# Mutating a nanobody against a calcineurin-like phosphoesterase domain-containing protein

Target, from *Paenibacillus baekrokdamisoli*: MHSSGGLFHVPLCIIIGFPFFHEDSHHIYVHAGLNPQYENWKEQTKHEFMYIKEPFLNHPTTVDKIVVFGHTKAMDIHGKADVWFGGDKIGIDGGCAYGLQLNCLEIRGKNDYAVYSVNCSHHEQPSEADGIVLKKR

Starting nanobody: EVQLQESGGGLVQAGGSLRLSCAASGSISSINEMGWYRQAPGKQREVVAVILPGGIRAYVDSVKGRFTISRDNAKNTVYLQMNSLKPEDTAVYYCNVALDPRGLDQEWGKGTLVTVSS

The predicted pose of the binder on its target:
């Protein structure tokens, strides 16, 4: 029940809380993505933060940080439920609600990741969303 | 057409090391993500490690600290250095490469067997 160490699972939606994004030294965390047509990505609409797919998925980002996102399941991006590493973006949504996978991304620092996944072959009421584990320093 | 050839599998005692290699050949315009996946008898295929051209890499948690993925972009080759091997690492290991940034166009190797005996 208590903290068992320096690691914990945090759903992506909890991490990005208010105001719809979270940012650390090397990553931007959003529910769905970033519209690359904005010069200042923080000015995009709430709807875009929550629902964007294109032009985010098929175009390079215009930010200097890696964008971690969900909403669009990885199976629809690269044909695998595994976390998608696109270079400028990381798609973590495993499609658990569709019976695929629940993914967890551990971020230890710039370019240093671990992944964990469990199968969701019969998951009637998932209480957990795909999540990110930030390594305590 | 792109073809992948894995090598370096075999039988090894627990605690030992192996190095897998996978070379891509054929009509290659570019390779994005390269990775290693494994499938043990009776289990589903799982990701082991992936690496991007710029050096971003990720590992399944159970192998982090023991396995190291690397790539030689000039040779279109990806490697997996496997140290401190455990019987649980026994599986057929498959190479996978993405031929476009999104990964919709992919190739898989035929697999190489790694057996770790206790």

Residues are numbered sequentially along each chain, without an antibody numbering scheme. Every structure and binding outcome here was predicted by computation, and none was measured.

In the starting model, the binder's CDR2 lay against target Phe85, Asn111 and Tyr113, and its Tyr59 and Asp61 made backbone hydrogen bonds to the target strand carrying Val115. Binder Tyr37, Asn96, Gln106 and Trp108 surrounded target Lys80. From CDR3, Arg102 reached target Glu54, Asn58, Asp76, Ile77 and Trp84.

Each step mutated the working design, meaning the best binder so far, and was judged against it.

## 1. Asn32→Phe

Predicted affinity following Asn32→Phe was maintained. Neither side chain at this CDR1 position touched the target steadily, and binder Tyr59 lost its backbone bond to target Tyr113. The mutation was not kept.

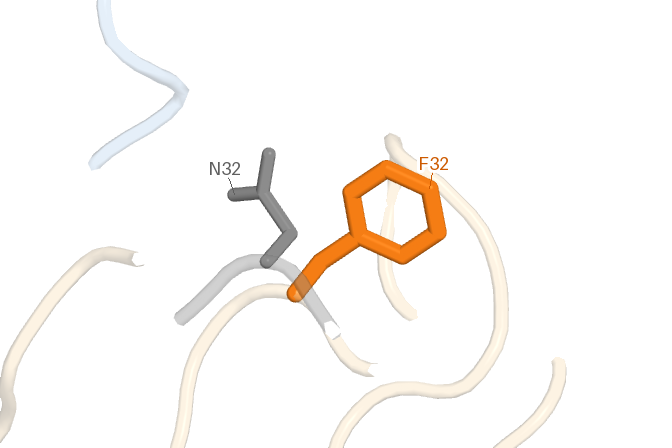
Asn32→Phe, with the old side chain gray and the new one orange; target residues, blue in other close-ups, are too distant to draw. Dashes in these pictures mark polar contacts in a single prediction; the description keeps to bonds found in a majority of the models.

## 2. Ala58→Phe and Arg102→Trp

Under Ala58→Phe and Arg102→Trp, computed affinity went down sharply. Ala58 had rested against target Phe85 and Tyr113, while Arg102 had formed a salt bridge to target Glu54 and hydrogen bonds nearby. No reliable pose emerged. Crowding at 58 or lost polar bonds at 102 could have been responsible.

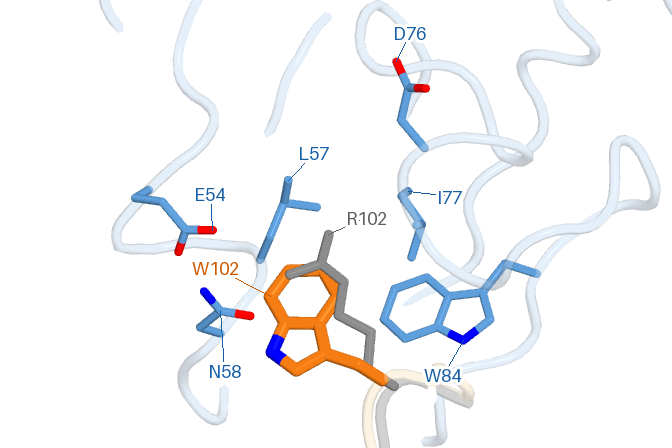
Arg102→Trp, overlaid on the earlier pose, with target Glu54, Asn58, Ile77 and Trp84.

## 3. Glu33→Val

The Glu33→Val variant's affinity was estimated to be far lower than the working design's. Glu33, in CDR1, had only grazed target Lys80 and Phe85, yet the variant could not be placed with confidence. A negative charge near the lysine may have mattered more than such light contact suggested.

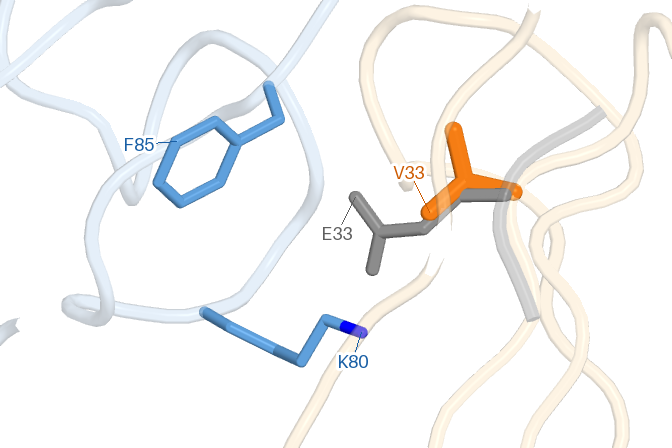
Glu33→Val, overlaid on the earlier pose, with target Lys80 and Phe85.

## 4. Arg102→Gln and Leu104→Tyr

With Arg102→Gln and Leu104→Tyr in CDR3, the binder was predicted to underperform the working design badly. No dependable pose remained. Glutamine lacks the charge and reach that arginine had used, and tyrosine added bulk where leucine had brushed target Ile77. Their effects could not be separated.

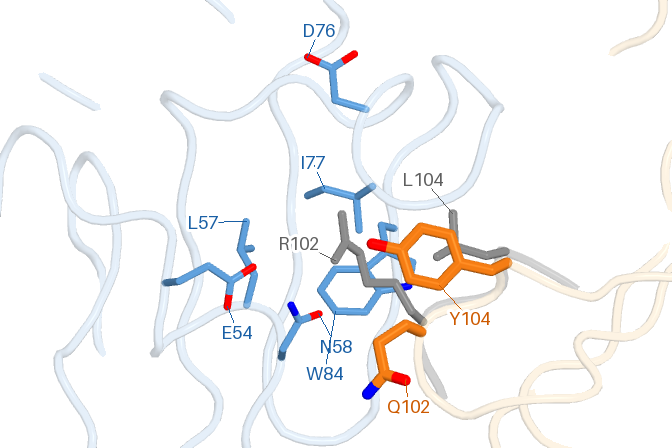
Arg102→Gln and Leu104→Tyr, overlaid on the earlier pose, with target Glu54, Asn58, Ile77 and Trp84.

## 5. Glu33→Arg and Arg57→Thr

Modelled affinity following Glu33→Arg and Arg57→Thr decreased greatly. Arg57, in CDR2, had only skimmed target Asn111, Asp112 and Tyr113. The variant's placement was uncertain, so repulsion between the new Arg33 and target Lys80 remained just one plausible cause.

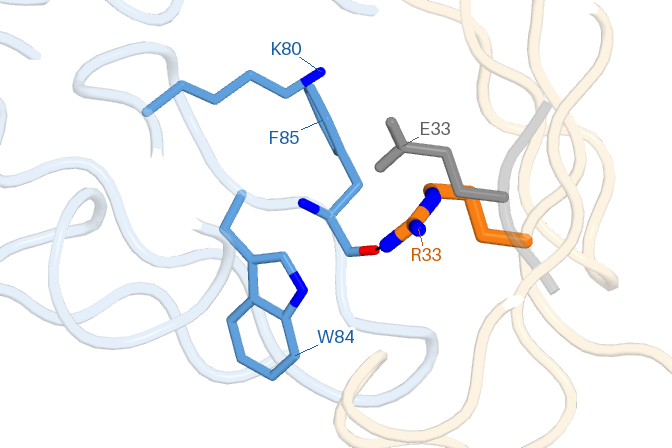
Glu33→Arg with target Lys80, Trp84 and Phe85.

## 6. Gly55→Asp and Ala58→Val

Under Gly55→Asp and Ala58→Val, both in CDR2, predicted affinity went up. Position 55 made no lasting contact before or after. Val58 met target Phe85 and Tyr113 as alanine had, perhaps fitting these rings better with its extra nonpolar surface, though neither mutation was tested alone.

Binder Val50 lost contact with target Phe85, and binder Ile56 and Tyr59 with target Tyr113. Both mutations entered the working design.

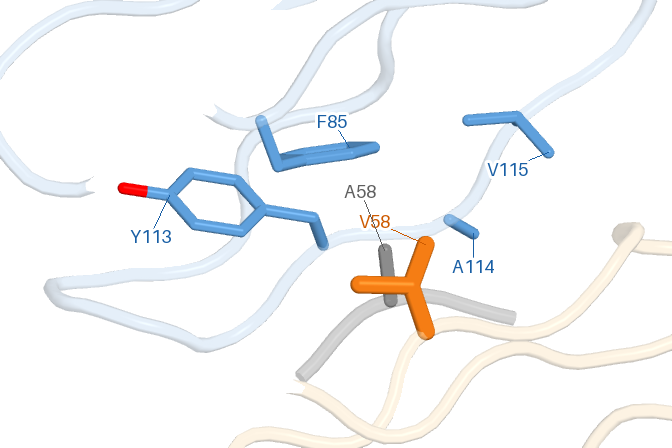
Ala58→Val with target Phe85, Tyr113, Ala114 and Val115.

## 7. Tyr59→Leu

The Tyr59→Leu variant's affinity was estimated to be far below the working design's. Tyr59, in CDR2, had bonded to target Val115 through its backbone. Leucine has the same backbone, so that contact did not explain why no convincing pose was found.

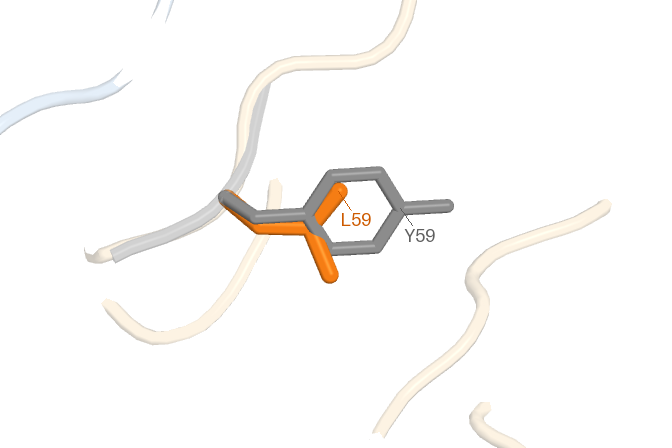
Tyr59→Leu, with no target residue near enough to draw.

## 8. Asn32→Phe and Leu52→Val

With Asn32→Phe and Leu52→Val in place, the binder was predicted to outbind the working design. Position 32 still had no steady partner, and the smaller Val52 in CDR2 lay against target Phe85 as leucine had. These contacts left the gain unexplained. Both mutations were carried forward.

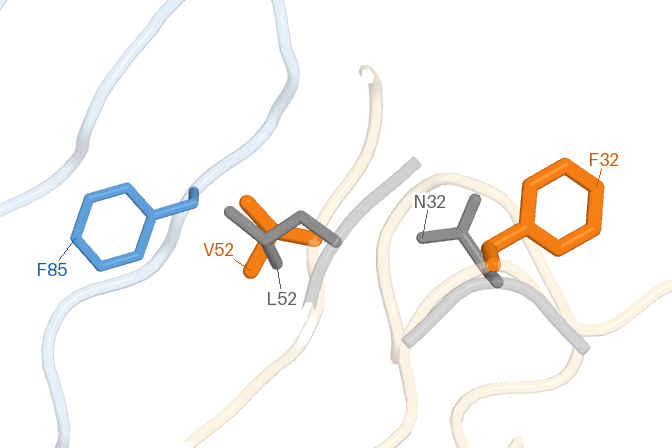
Leu52→Val and Asn32→Phe with target Phe85.

## 9. Val52→His

Computed affinity following Val52→His decreased steeply. Histidine still touched target Phe85, and binder Val58 gained contact with target Val115. However, the working design's salt bridge from Glu33 to target Lys80 disappeared. A polar ring may also have suited the phenylalanine less well than an aliphatic side chain.

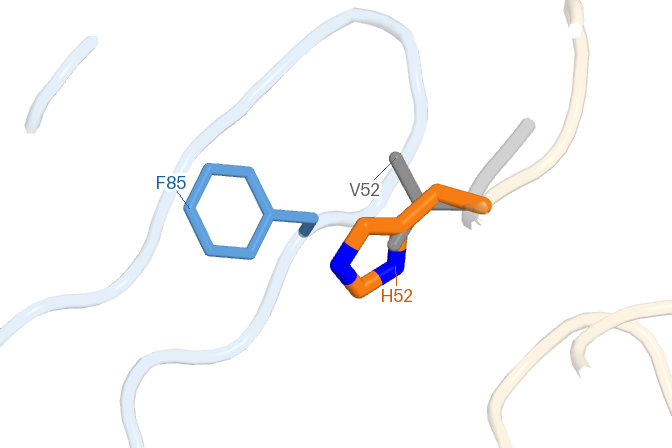
Val52→His with target Phe85.

## 10. Tyr59→Leu

Under Tyr59→Leu, now alongside Phe32 and Val52, predicted affinity held steady. Leu59 kept the backbone bond to target Val115, which binder Val58 now also touched. Compared with step 7, this suggested that tolerance depended on the surrounding sequence. The working design retained Tyr59.

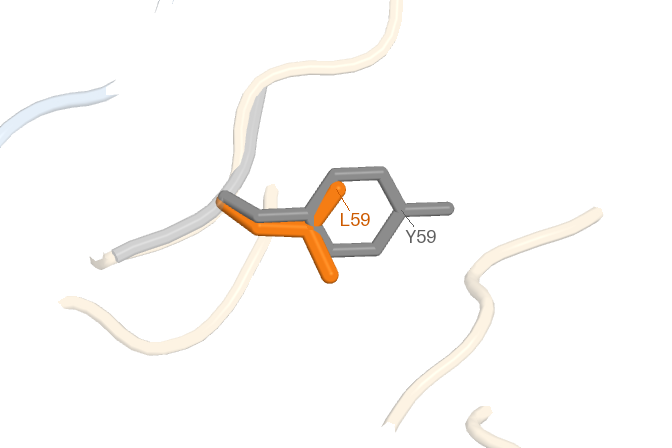
Tyr59→Leu, with no target residue within drawing distance.

## 11. Val58→Leu and Tyr59→Phe

The affinity of the variant carrying Val58→Leu and Tyr59→Phe was estimated to be much lower than the working design's. It had no trustworthy pose. Leucine may have been too large for valine's place against target Phe85 and Tyr113, echoing step 2, but removing the Tyr59 hydroxyl could also have contributed.

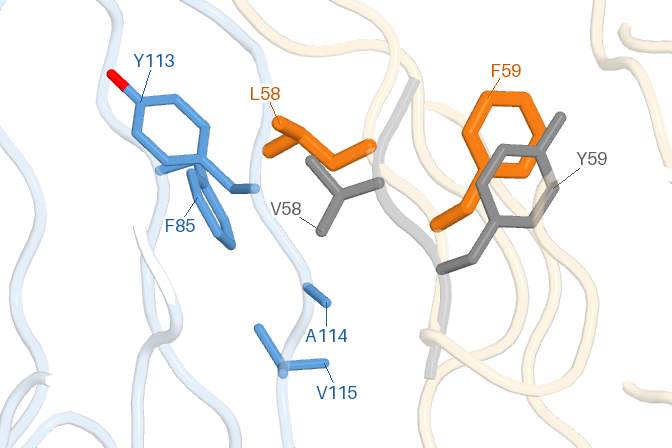
Val58→Leu and Tyr59→Phe with target Phe85, Tyr113 and Val115.

## 12. Pro101→Gly and Gly103→Leu

With Pro101→Gly and Gly103→Leu, the binder was predicted to fall far short of the working design. The original residues had only lightly touched target Trp84 and His78, respectively, but the variant found no clear pose. Rigid proline and flexible glycine may have shaped the CDR3 turn that presented Arg102.

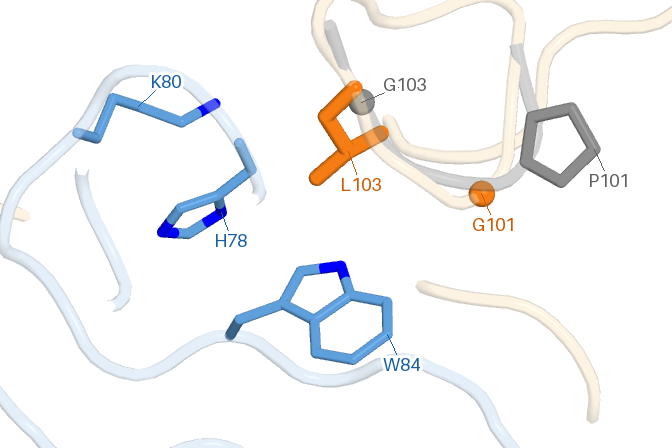
Pro101→Gly and Gly103→Leu with target His78, Lys80 and Trp84.

## 13. Glu33→Trp and Ile56→His

Expected affinity following Glu33→Trp and Ile56→His decreased greatly. The complex could not be modelled reliably. Tryptophan could not replace the salt bridge to target Lys80, and histidine put a polar ring where Ile56 had leaned on target Asn111 and Tyr113. Either change might have been costly.

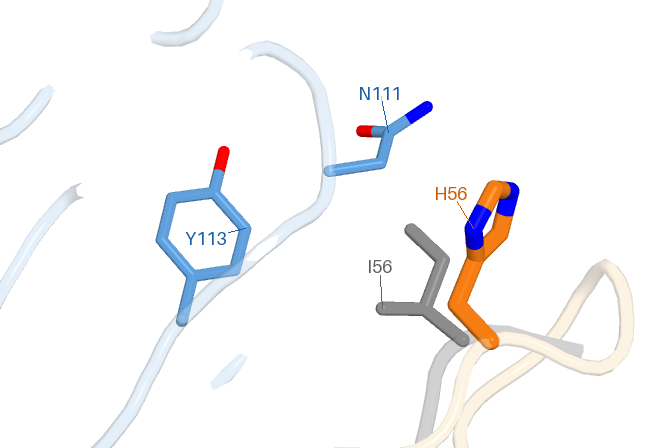
Ile56→His, overlaid on the earlier pose, with target Asn111 and Tyr113.

## 14. Tyr59→Phe and Arg102→Lys

Under Tyr59→Phe and Arg102→Lys, modelled affinity went down. Phe59 preserved the backbone bond to target Val115. Lys102 made only glancing contacts, losing arginine's hydrogen bonds to target Asn58, Trp84 and the backbone of Asp76 and Ile77. Binder Leu104 also left target His78, and binder Gln106 lost its bond to target Lys80.

Although the mutations were paired, the contacts suggested that positive charge alone could not replace arginine's broad, hydrogen-bonding guanidinium group.

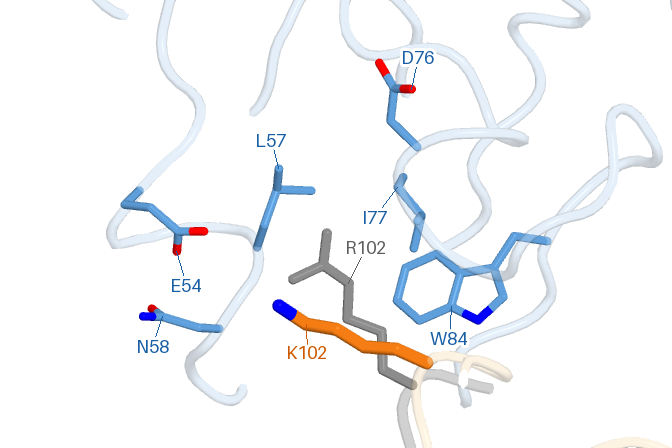
Arg102→Lys with target Asn58, Asp76, Ile77 and Trp84.

## 15. Tyr59→Gly

The Tyr59→Gly variant's affinity was estimated to be far lower than the working design's. Its pose was unresolved. Glycine's flexibility may have loosened the binder strand that had paired with target Val115.

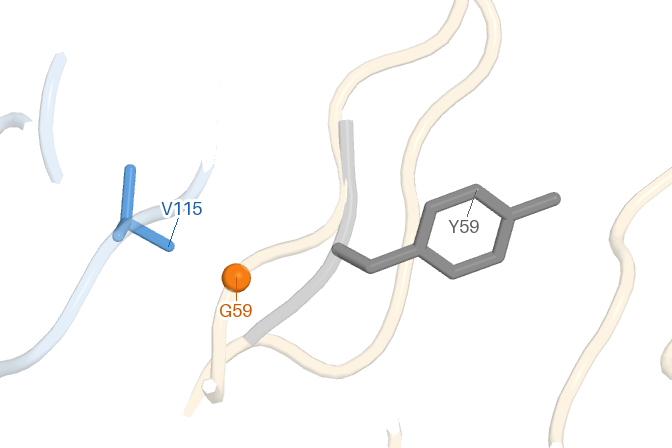
Tyr59→Gly, overlaid on the earlier pose, with target Val115.

## 16. Tyr59→Ser and Leu104→Ile

With Tyr59→Ser and Leu104→Ile, the binder was predicted to trail the working design by a wide margin. Ser59 kept the backbone bond to target Val115 and added one to Tyr113, while binder Val58 and Pro101 gained contacts with target Val115 and Trp84, respectively.

Ile104, however, lost leucine's packing against target His78, and binder Gln44 lost its hydrogen bond to target Asn119. These losses, or poorer strand support from the small serine, may have outweighed the gains.

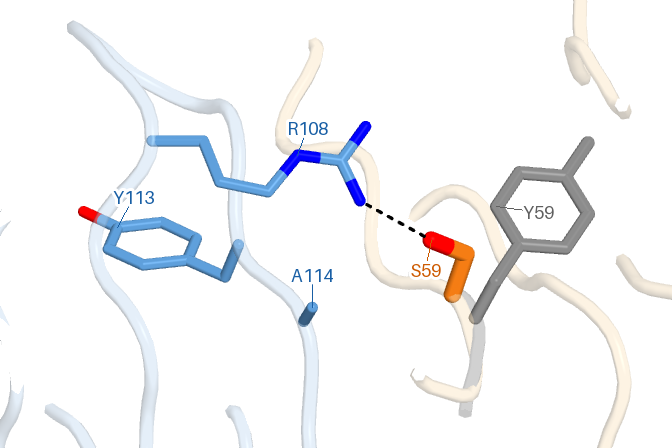
Tyr59→Ser with target Arg108, Tyr113 and Ala114.

## 17. Glu33→Gln and Leu104→Thr

Predicted affinity following Glu33→Gln and Leu104→Thr decreased sharply. Neutral Gln33 merely grazed target Lys80 and Phe85, giving up the salt bridge. Thr104 lost contact with target His78, and the binder shifted on the target. The missing charge, the reduced nonpolar surface or both could have been the cause.

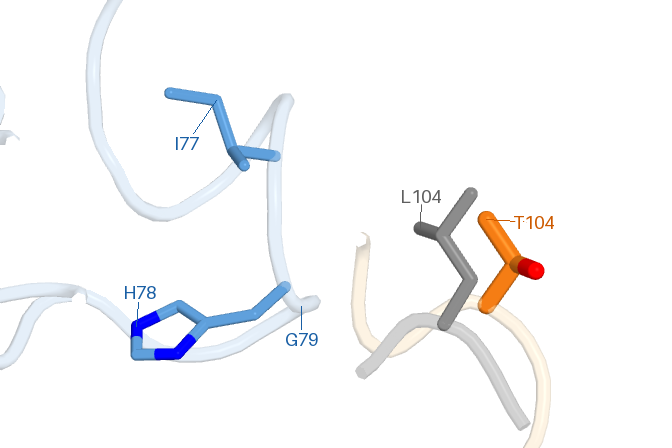
Leu104→Thr with target Ile77, His78 and Gly79.

## 18. Val52→Leu

Under Val52→Leu, computed affinity went up. The restored leucine still lay against target Phe85, but contacts changed elsewhere. Binder Phe32 now met target Gly86, while target Trp84 gained a hydrogen bond with the binder's Pro101 backbone and packing from its Arg102.

In exchange, binder Glu33 and Tyr37 lost their polar bonds to target Lys80, and binder Leu104 left target His78. The longer side chain may have seated the binder more favorably. The mutation was kept.

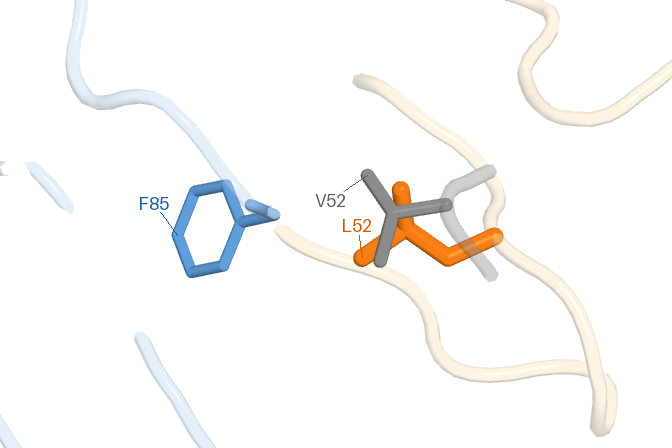
Val52→Leu with target Phe85.

## The best design and what the target favored

The best design came from step 18: EVQLQESGGGLVQAGGSLRLSCAASGSISSIFEMGWYRQAPGKQREVVAVILPGDIRVYVDSVKGRFTISRDNAKNTVYLQMNSLKPEDTAVYYCNVALDPRGLDQEWGKGTLVTVSS

It differed from the start by Asn32→Phe, Gly55→Asp and Ala58→Val and was predicted to bind far better, with moderate confidence in the interface. Only Phe32 separated it from the step 6 design, so a mutation that was neutral at first appeared to help once Asp55 and Val58 were present.

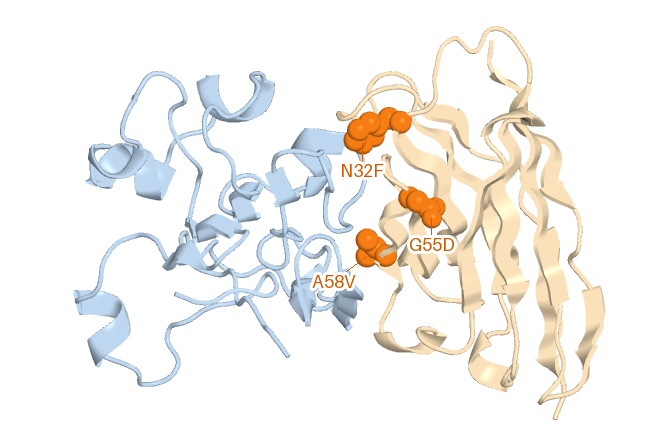
The final complex, with the target pale blue, the binder pale orange and side chains that differ from the start as orange spheres.

The predictions favored aliphatic binder side chains on the target's aromatic patch: leucine at 52 against Phe85, and compact valine at 58 against Phe85 and Tyr113. They also favored binder Arg102, flanked by proline and glycine, against target Asn58, Ile77 and Trp84. Binder Tyr37, Asn96, Gln106 and Trp108 held target Lys80, and binder Asp61 and Lys64 engaged target Val115 and Asp112, though none of these was varied. Binder position 59 bonded through its backbone, with tyrosine the safest side chain and leucine tolerated in only one background.

On the binder, the clearest things to avoid were valine at 33, histidine at 52 and glycine at 59. Every variant that replaced Glu33 fared far worse, even though its salt bridge was absent from the final model. With less certainty, because the mutations came in pairs, the predictions also disfavored residues larger than valine at 58 and substitutions across 101 to 104.